# Minibinder design against a SnoaL-like protein

The target is a SnoaL-like domain-containing protein from Burkholderia pseudomallei.

Target sequence: MSNNMQTVRESYEAFHRRDLPGVLAALAPDVRWTHPDGMSPYGLGGTKHGHDEVIAFIRHVPTHIAEMRLAPDEFIESGERIVVLGTRRVTAVNGRSATLKFVHVWRFENGRAVTFEDHFDTAEMIRLITA

Starting binder sequence: MDLEDFAFFAARLNALRAERNGDDDLYELAAALYDAATDLEKGGGSRSRREIRRALRRIRRRHPELFREARELYREWKR

Predicted complex (target, then binder):
């Protein structure tokens, strides 16, 4: 297992332990951290730059999402990129839950992610959080 | 609130911020807090807890907004 792959796996473990510093440690200080633009009306879209903007995004998540549990399934490494395919159990603030697919694309430089992208079906997510 | 768990959380968060900002004072305070938490984790007792509290007070005094944010984030994230 490469060092970058270990970092990615440890980041998911940190997320599940509710270890925010562990999640941030995988990200470069100048990381570009992106969620689909379709989520922007809910404050959950666009590109965030650096740890403080990532923290601000994370602090906004509970406005719509009460809990999220990730189930990464497949990890594909090609050069400096790691693509993770999986599902997640998302519980919205309104109490509704669903299991939704995700794809994460990580790109590394010097042992930390310089970009991170969360790709998913925004129509499914929006239906869940707005009912 | 678990004192050991919060101490590690706050120390690691503030070390990342110190690294980004080149803030040597914050970095040294975070490192001292991390060391005190490690001592407690390895079987320390009331002395280790007193050292954690002292290190936290130094962060609160010299970086009050970062201390408050770390406590808020800990409560938000651990619940």
């Amino acid at each position: 297992m490469s060092n970058n792959m270990q970092t990615v796996r440890e980041s998911y473990e940190a997320f599940h332990r509710r270890d925010l510093p562990g999640v941030l440690a995988a990200l470069a200080p100048d990381v570009r951290w992106t969620h689909p633009d379709g989520m922007s009306p809910y404050g959950l879209g666009g590109t965030k730059h650096g740890h403080d903007e990532v923290i601000a995004f994370i602090r906004h998540v509970p406005t719509h999402i009460a809990e999220m549990r990730l189930a990464p399934d497949e990890f594909i490494e090609s050069g400096e990129r790691i693509v993770v395919l999986g599902t997640r159990r998302v519980t919205a603030v309104n109490g509704r839950s669903a299991t939704l697919k995700f794809v994460h694309v990580w790109r590394f430089e010097n042992g930390r992610a310089v970009t991170f992208e969360d790709h998913f079906d925004t129509a499914e997510m929006i239906r869940l959080i707005t009912a | 609130m678990d004192l050991e768990d919060f101490a590690f959380f706050a120390a690691r968060l503030n070390a990342l911020r110190a690294e980004r900002n080149g803030d040597d004072d914050l970095y040294e305070l975070a490192a001292a807090l991390y060391d005190a938490a490690t001592d407690l984790e390895k079987g320390g007792g009331s002395r280790s807890r007193r050292e954690i509290r002292r290190a936290l007070r130094r962060i609160r005094r010299r970086h009050p907004e970062l201390f408050r944010e770390a406590r808020e984030l800990y409560r938000e994230w651990k619940r």

All structures and outcomes below are computed predictions, and none has been confirmed by experiment.

## Step 1. Glu72Asp, Leu73Glu, Glu76Gly

The model suggests that Glu72Asp, Leu73Glu and Glu76Gly in the binder leave affinity far lower than in the reference, the best design so far and here the starting one. In the reference's helix 4, Leu73 packs against target Leu20, Ile55 and Arg59, while Glu72 and Glu76 form salt bridges with that arginine. The variant has no reliable pose, plausibly because it puts charge on a hydrophobic patch while shortening one acid and removing the other.

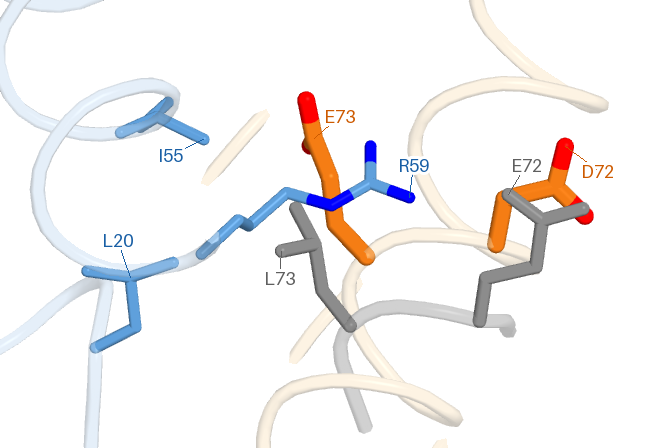
Leu73Glu and Glu72Asp beside target Leu20, Ile55 and Arg59, with old side chains gray, new ones orange and target residues blue. Only one of the repeated predictions is pictured each time, with dashes for its possible hydrogen bonds; a bond that most other predictions lack is treated as absent in the text.

## Step 2. Phe9Val, Arg12Lys, Glu76Leu

Predicted binding with Phe9Val, Arg12Lys and Glu76Leu worsens sharply. In the reference's helix 1, Phe9 covers target Leu20 and Pro21, and Arg12 pairs with target Asp19 while resting on Pro21. Lysine keeps the charge, but valine has little of the ring's reach and leucine cannot pair with target Arg59. No trustworthy complex emerges to separate these effects.

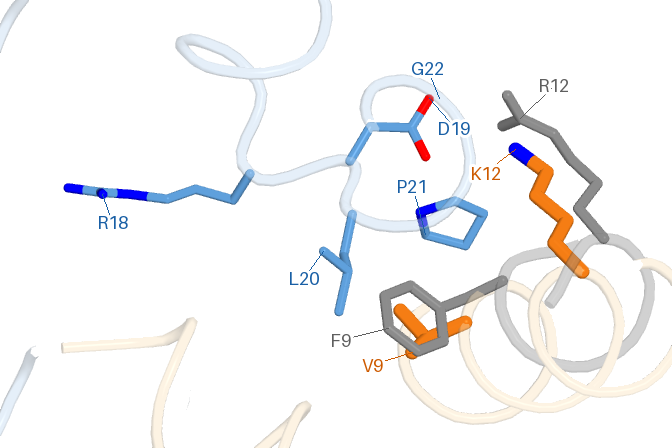
Arg12Lys and Phe9Val with target Arg18, Asp19, Leu20, Pro21 and Gly22.

## Step 3. Leu13Tyr, Glu19Ala, Glu69Phe

One would expect the variant with Leu13Tyr, Glu19Ala and Glu69Phe to bind much more weakly than the reference. Binder Leu13 only grazes target Pro21, Leu24 and Ile55, and binder Glu69 only grazes target Arg59. Aromatic rings may crowd these margins, and alanine gives up Glu19's salt bridge to target Arg112. The variant's placement is uncertain.

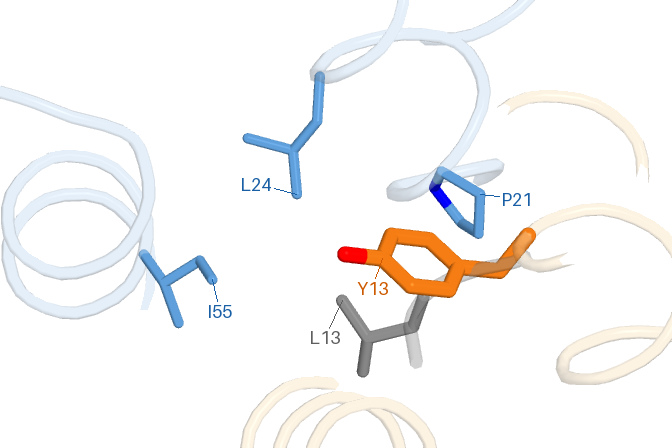
Leu13Tyr near target Pro21, Leu24 and Ile55.

## Step 4. Phe9Leu, Leu16Gln, Trp77Gln

The model suggests that Phe9Leu, Leu16Gln and Trp77Gln leave affinity far lower than before. Besides Phe9's contacts, the reference has Leu16 against target Pro21, Leu24 and Ala25, and Trp77 against target Arg18, Leu20 and Ile58. Polar glutamines are likely poor cover for these largely nonpolar surfaces, and the model cannot dock the variant with confidence.

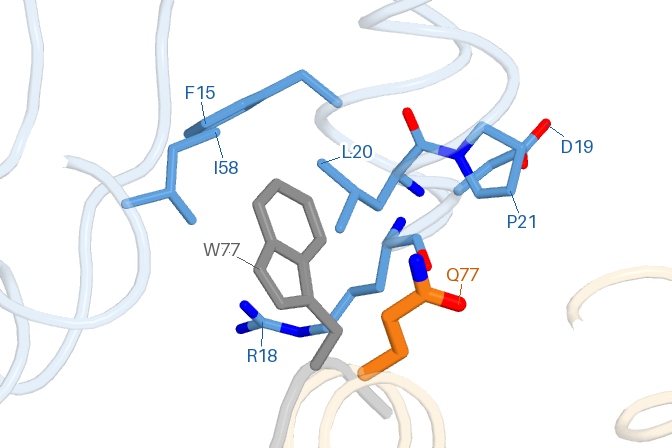
Trp77Gln laid onto the earlier design's pose, with target Phe15, Arg18, Asp19, Leu20, Pro21 and Ile58.

## Step 5. Leu13Ile, Leu16Ile, Leu73Val

Binding with Leu13Ile, Leu16Ile and Leu73Val is predicted to worsen greatly, and no dependable pose remains. The binder's side chains facing target Leu20, Pro21, Leu24 and Ile55 stay hydrophobic, so that property alone seems insufficient. Isoleucine and valine branch next to the backbone, which changes their packing shape and suits a helix less well than leucine.

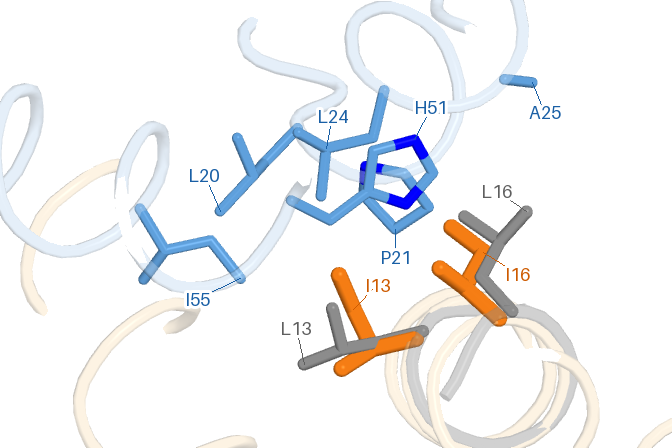
Leu16Ile and Leu13Ile laid onto the earlier design's pose, with target Leu20, Pro21, Leu24, Ala25, His51 and Ile55.

## Step 6. Arg12Val, Arg20Val, Glu72Asp

One would expect the variant carrying Arg12Val, Arg20Val and Glu72Asp to bind far more weakly than the reference. The binder's Arg12 and Arg20 pair with target Asp19 and Asp52, and lie against target Pro21 and Pro29, respectively. Valine offers neither their charge nor their length, and Asp72 has less reach toward target Arg59. These losses may explain why no convincing complex forms.

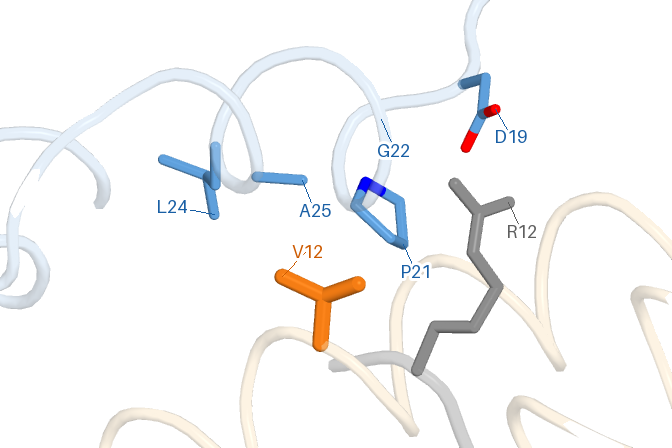
Arg12Val with target Asp19, Pro21, Gly22, Leu24 and Ala25.

## Step 7. Glu69Tyr, Leu73Tyr, Glu76Asp

The model suggests that Glu69Tyr, Leu73Tyr and Glu76Asp leave affinity much lower than before, with the binding mode unresolved. All three sit on the face of helix 4 that meets target Arg59. Tyrosine may be too bulky where Leu73 fits against target Leu20 and Ile55, and aspartate may be too short for the salt bridge at 76.

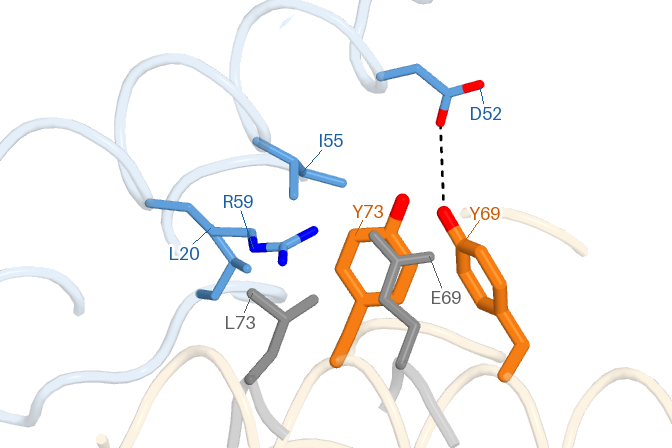
Leu73Tyr and Glu69Tyr with target Leu20, Asp52, Ile55 and Arg59.

## Step 8. Leu16Asn, Lys78Met

Computed binding with Leu16Asn and Lys78Met worsens markedly. Asparagine puts a short polar group where leucine meets target Pro21, Leu24 and Ala25. Binder Lys78 packs against target Arg18 and hydrogen-bonds to the backbone of target Arg17; methionine has a similar shape but no side-chain donor. Either change could underlie the lack of a credible pose.

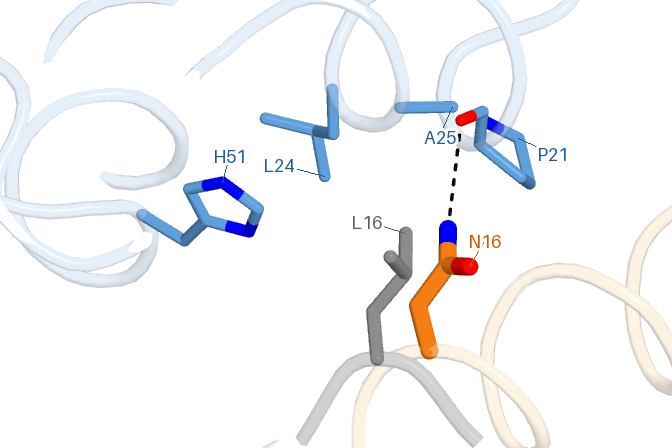
Leu16Asn with target Pro21, Leu24, Ala25 and His51.

## Step 9. Phe9Trp, Glu69Arg

One would expect the variant with Phe9Trp and Glu69Arg to bind more weakly than the reference. Tryptophan keeps an aromatic surface for target Leu20 and Pro21 but needs more room, and Arg69 puts a positive charge at a position that skims target Arg59. The decline is plain, though smaller than the preceding ones, and the pose is too uncertain to assign a cause.

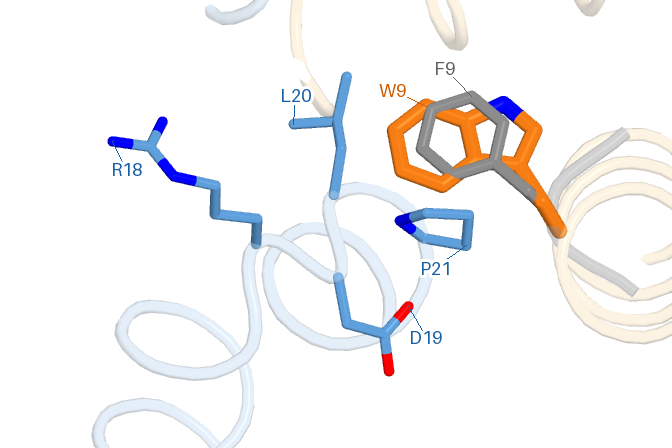
Phe9Trp with target Arg18, Asp19, Leu20 and Pro21.

## Step 10. Arg12Lys, Asp24Pro

The model suggests that Arg12Lys and Asp24Pro leave affinity far higher than before, and this variant becomes the reference. Lys12 keeps the salt bridge to target Asp19 and the packing on Pro21, though it sits near the like-charged target Arg17. Binder Leu13 now packs on target Pro21, while binder Glu69 approaches another acid, target Asp52.

Position 24, early in the binder's helix 2, has no lasting target contact before or after. Proline might stiffen the start of that helix, but the contacts explain little of so large a gain, and neither substitution can take the credit alone. Lysine also appears in step 2, so it evidently does not offset the other changes made there.

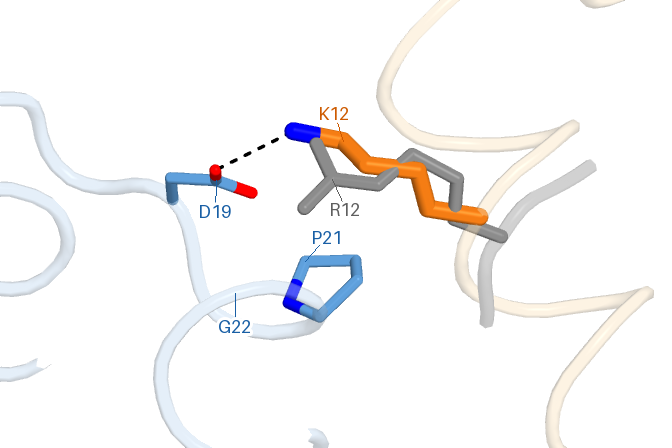
Arg12Lys with target Asp19, Pro21 and Gly22.

## Step 11. Lys12Val, Glu76Asp

Predicted binding with Lys12Val and Glu76Asp worsens steeply against the new reference, and the model finds no secure placement. Valine removes the charge near target Arg17, but also the partner for target Asp19. Aspartate shortens the acid that reaches target Arg59. Salt bridges on both contacting helices are probably compromised together.

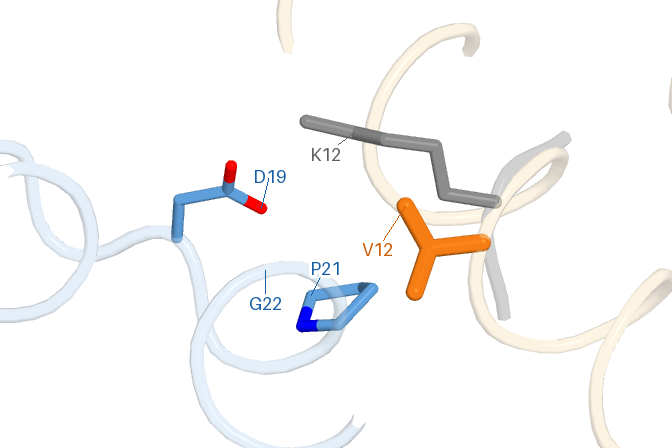
Lys12Val laid onto the earlier design's pose, with target Asp19, Pro21 and Gly22.

## Step 12. Leu13Phe, Arg17Gln, Leu73Lys

One would expect the variant with Leu13Phe, Arg17Gln and Leu73Lys to bind far more weakly than the reference. Phenylalanine enlarges the side chain against target Pro21, and glutamine cannot keep binder Arg17's salt bridge to target Asp52. Lys73 brings a positive charge to target Leu20, Ile55 and Arg59, a likely mismatch, although no reliable complex is available to show it.

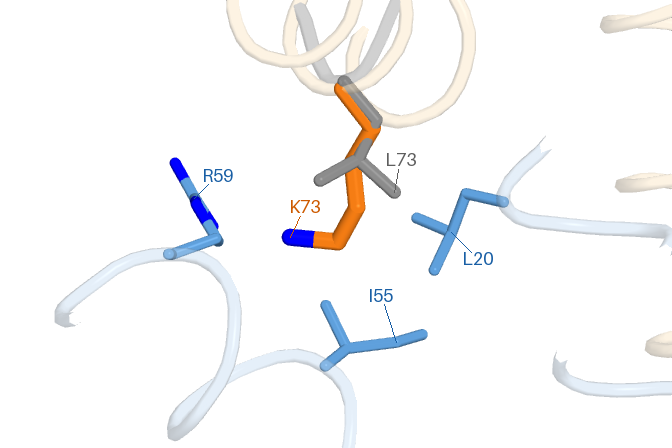
Leu73Lys laid onto the earlier design's pose, with target Leu20, Ile55 and Arg59.

## Step 13. Leu73Phe, Glu76Arg

The model suggests that Leu73Phe and Glu76Arg leave affinity much lower than before. Phenylalanine stays nonpolar but may fit poorly in leucine's place against target Leu20 and Ile55. Arginine at 76 could turn attraction to target Arg59 into repulsion. The variant's pose is doubtful, so both explanations remain open.

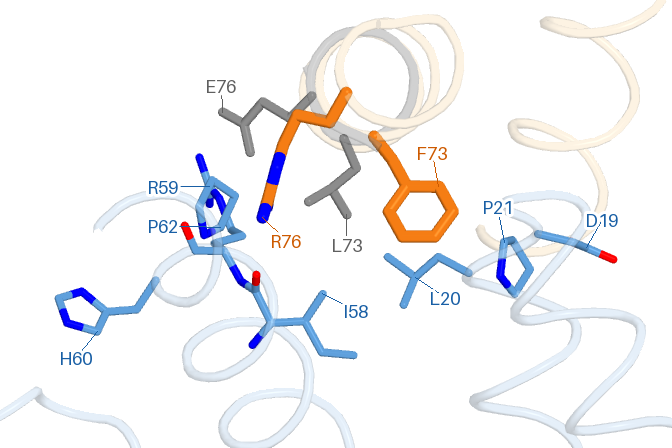
Leu73Phe and Glu76Arg laid onto the earlier design's pose, with target Asp19, Leu20, Pro21, Ile58, Arg59, His60 and Pro62.

## Step 14. Leu73Trp, Arg79Trp

Binding with Leu73Trp and Arg79Trp is predicted to worsen severely, with no settled binding mode. The binder's terminal Arg79 only brushes target Arg18, whereas Leu73 is well packed against the target. Crowding at 73 would fit the results with tyrosine and phenylalanine there, but the terminal tryptophan may also contribute.

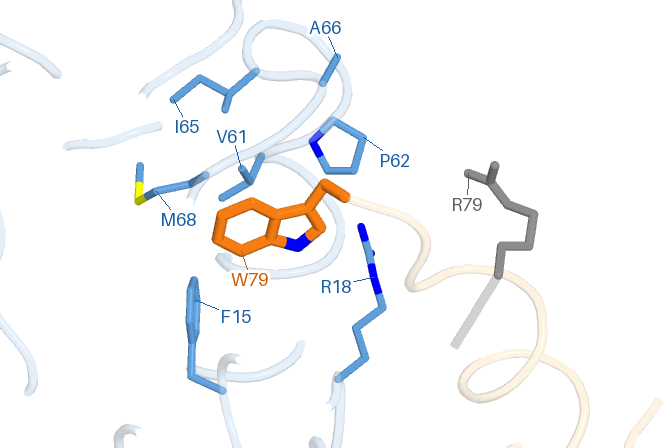
Arg79Trp laid onto the earlier design's pose, with target Phe15, Arg18, Val61, Pro62, Ile65, Ala66 and Met68.

## Step 15. Lys12Val, Lys78Phe

One would expect the variant with Lys12Val and Lys78Phe to bind much more weakly than the reference. Valine again leaves target Asp19 without its partner. Phenylalanine could in principle stack on target Arg18, but its side chain cannot hydrogen-bond to the backbone of target Arg17. The model cannot place this variant reliably, consistent with a need for polar groups at one or both positions.

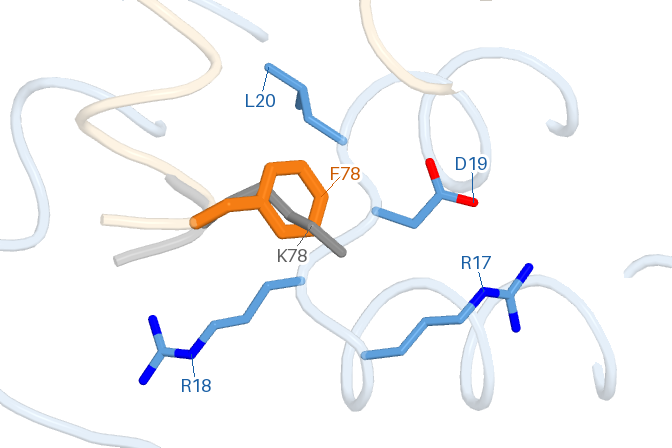
Lys78Phe laid onto the earlier design's pose, with target Arg17, Arg18, Asp19 and Leu20.

## Step 16. Phe9Leu, Arg17Lys, Leu73Tyr

The model suggests that Phe9Leu, Arg17Lys and Leu73Tyr leave affinity far lower than before, without a believable pose. Lysine retains the charge facing target Asp52. Binder positions 9 and 73 both pack on target Leu20, so shrinking one and enlarging the other may spoil a shared fit.

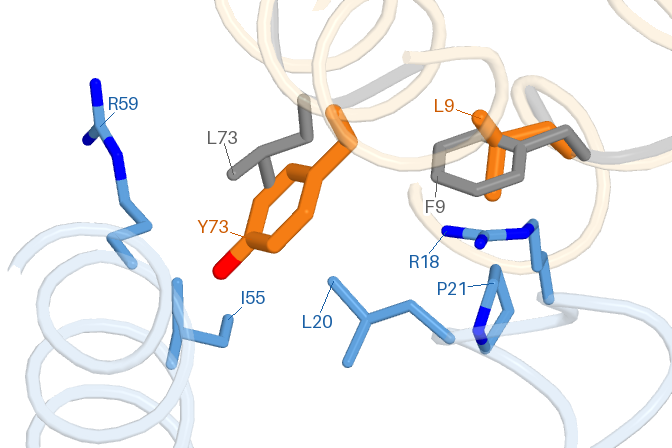
Leu73Tyr and Phe9Leu laid onto the earlier design's pose, with target Arg18, Leu20, Pro21, Ile55 and Arg59.

## Step 17. Asn21Asp, Ala31Gln, Arg79Glu

Predicted binding with Asn21Asp, Ala31Gln and Arg79Glu improves, and all three are carried into the new reference. Binder positions 21 in helix 1 and 31 in helix 2 make no persistent target contact in either design. Glu79, like the arginine it replaces, only skims target Arg18. Reversing that charge may help, but no new contact accounts for the gain and no substitution is isolated.

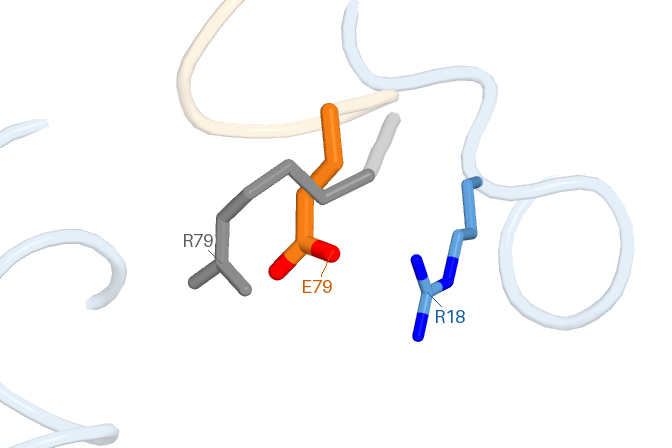
Arg79Glu near target Arg18.

## Step 18. Lys12Arg, Arg17Lys

One would expect the variant with Lys12Arg and Arg17Lys to bind more weakly than the reference. Binder Arg12 still pairs with target Asp19 and packs on Pro21, without the close approach to target Arg17, and binder Lys17 still pairs with target Asp52. Binder Arg20 gains packing on target Pro29, while Leu13 loses its packing on target Pro21. That Leu13 contact appears in step 10 alongside Lys12, which hints at a link, though both steps include a second substitution.

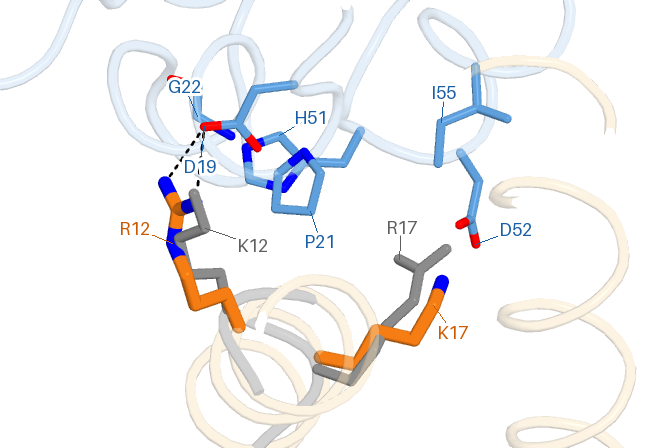
Lys12Arg and Arg17Lys with target Asp19, Pro21, Gly22, His51, Asp52 and Ile55.

## Step 19. Leu13Trp, Leu16His

The model suggests that Leu13Trp and Leu16His leave affinity much lower than before. Both binder leucines rest on target Pro21, with Leu16 extending to Leu24 and Ala25. A large indole and a polar imidazole probably fit this nonpolar surface poorly, and the predicted complex is no longer dependable.

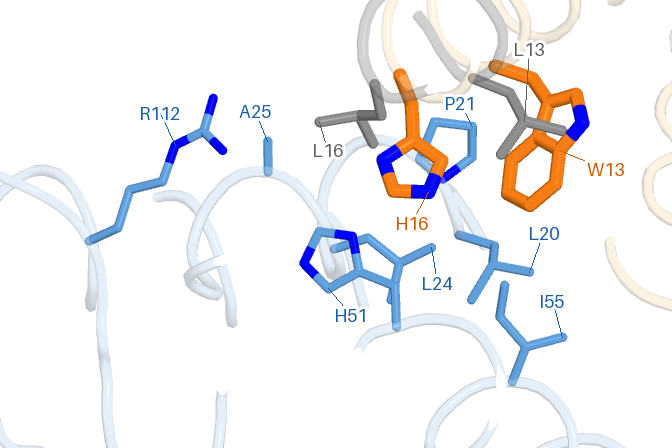
Leu16His and Leu13Trp with target Leu20, Pro21, Leu24, Ala25, His51, Ile55 and Arg112.

## The resulting design

The best design is the reference from step 17, carrying Arg12Lys, Asn21Asp, Asp24Pro, Ala31Gln and Arg79Glu. Its interface is modelled with confidence, and it is predicted to bind far better than the starting design.

Final binder sequence: MDLEDFAFFAAKLNALRAERDGDPDLYELAQALYDAATDLEKGGGSRSRREIRRALRRIRRRHPELFREARELYREWKE

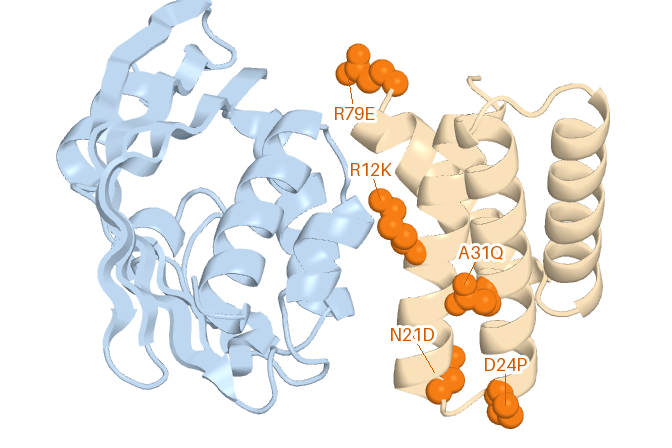
The whole final complex, with the target pale blue, the binder pale orange and side chains that differ from the start as orange spheres.

## What this target wants from a binder

The predictions favor a closely fitted hydrophobic center made from binder helices 1 and 4. Phe9 covers target Leu20 and Pro21, Leu13 rests on Pro21, and Leu16 spans Pro21, Leu24 and Ala25. Leu73 meets target Leu20, Ile55 and Arg59, and Trp77 lies against target Arg18, Asp19, Leu20 and Ile58. Aromatic rings appear to suit 9 and 77, and leucine the other positions.

Around that center, they favor long, charged side chains: Lys12 for target Asp19, Arg17 and Arg20 for target Asp52, Glu19 for target Arg112, and Glu76 for target Arg59. Binder Lys78 supplies a hydrogen bond to the backbone of target Arg17. The starting salt bridge from binder Glu72 is absent from the final interface, so it seems less essential.

The predictions argue against polar, beta-branched or oversized replacements in the center, and against shortening, neutralizing or reversing the charged partners. Every variant that alters binder position 9, 13, 16, 73 or 76 fares worse, although each also carries other substitutions. Both predicted gains leave the hydrophobic center's residues intact and combine a change at its edge with changes away from the target.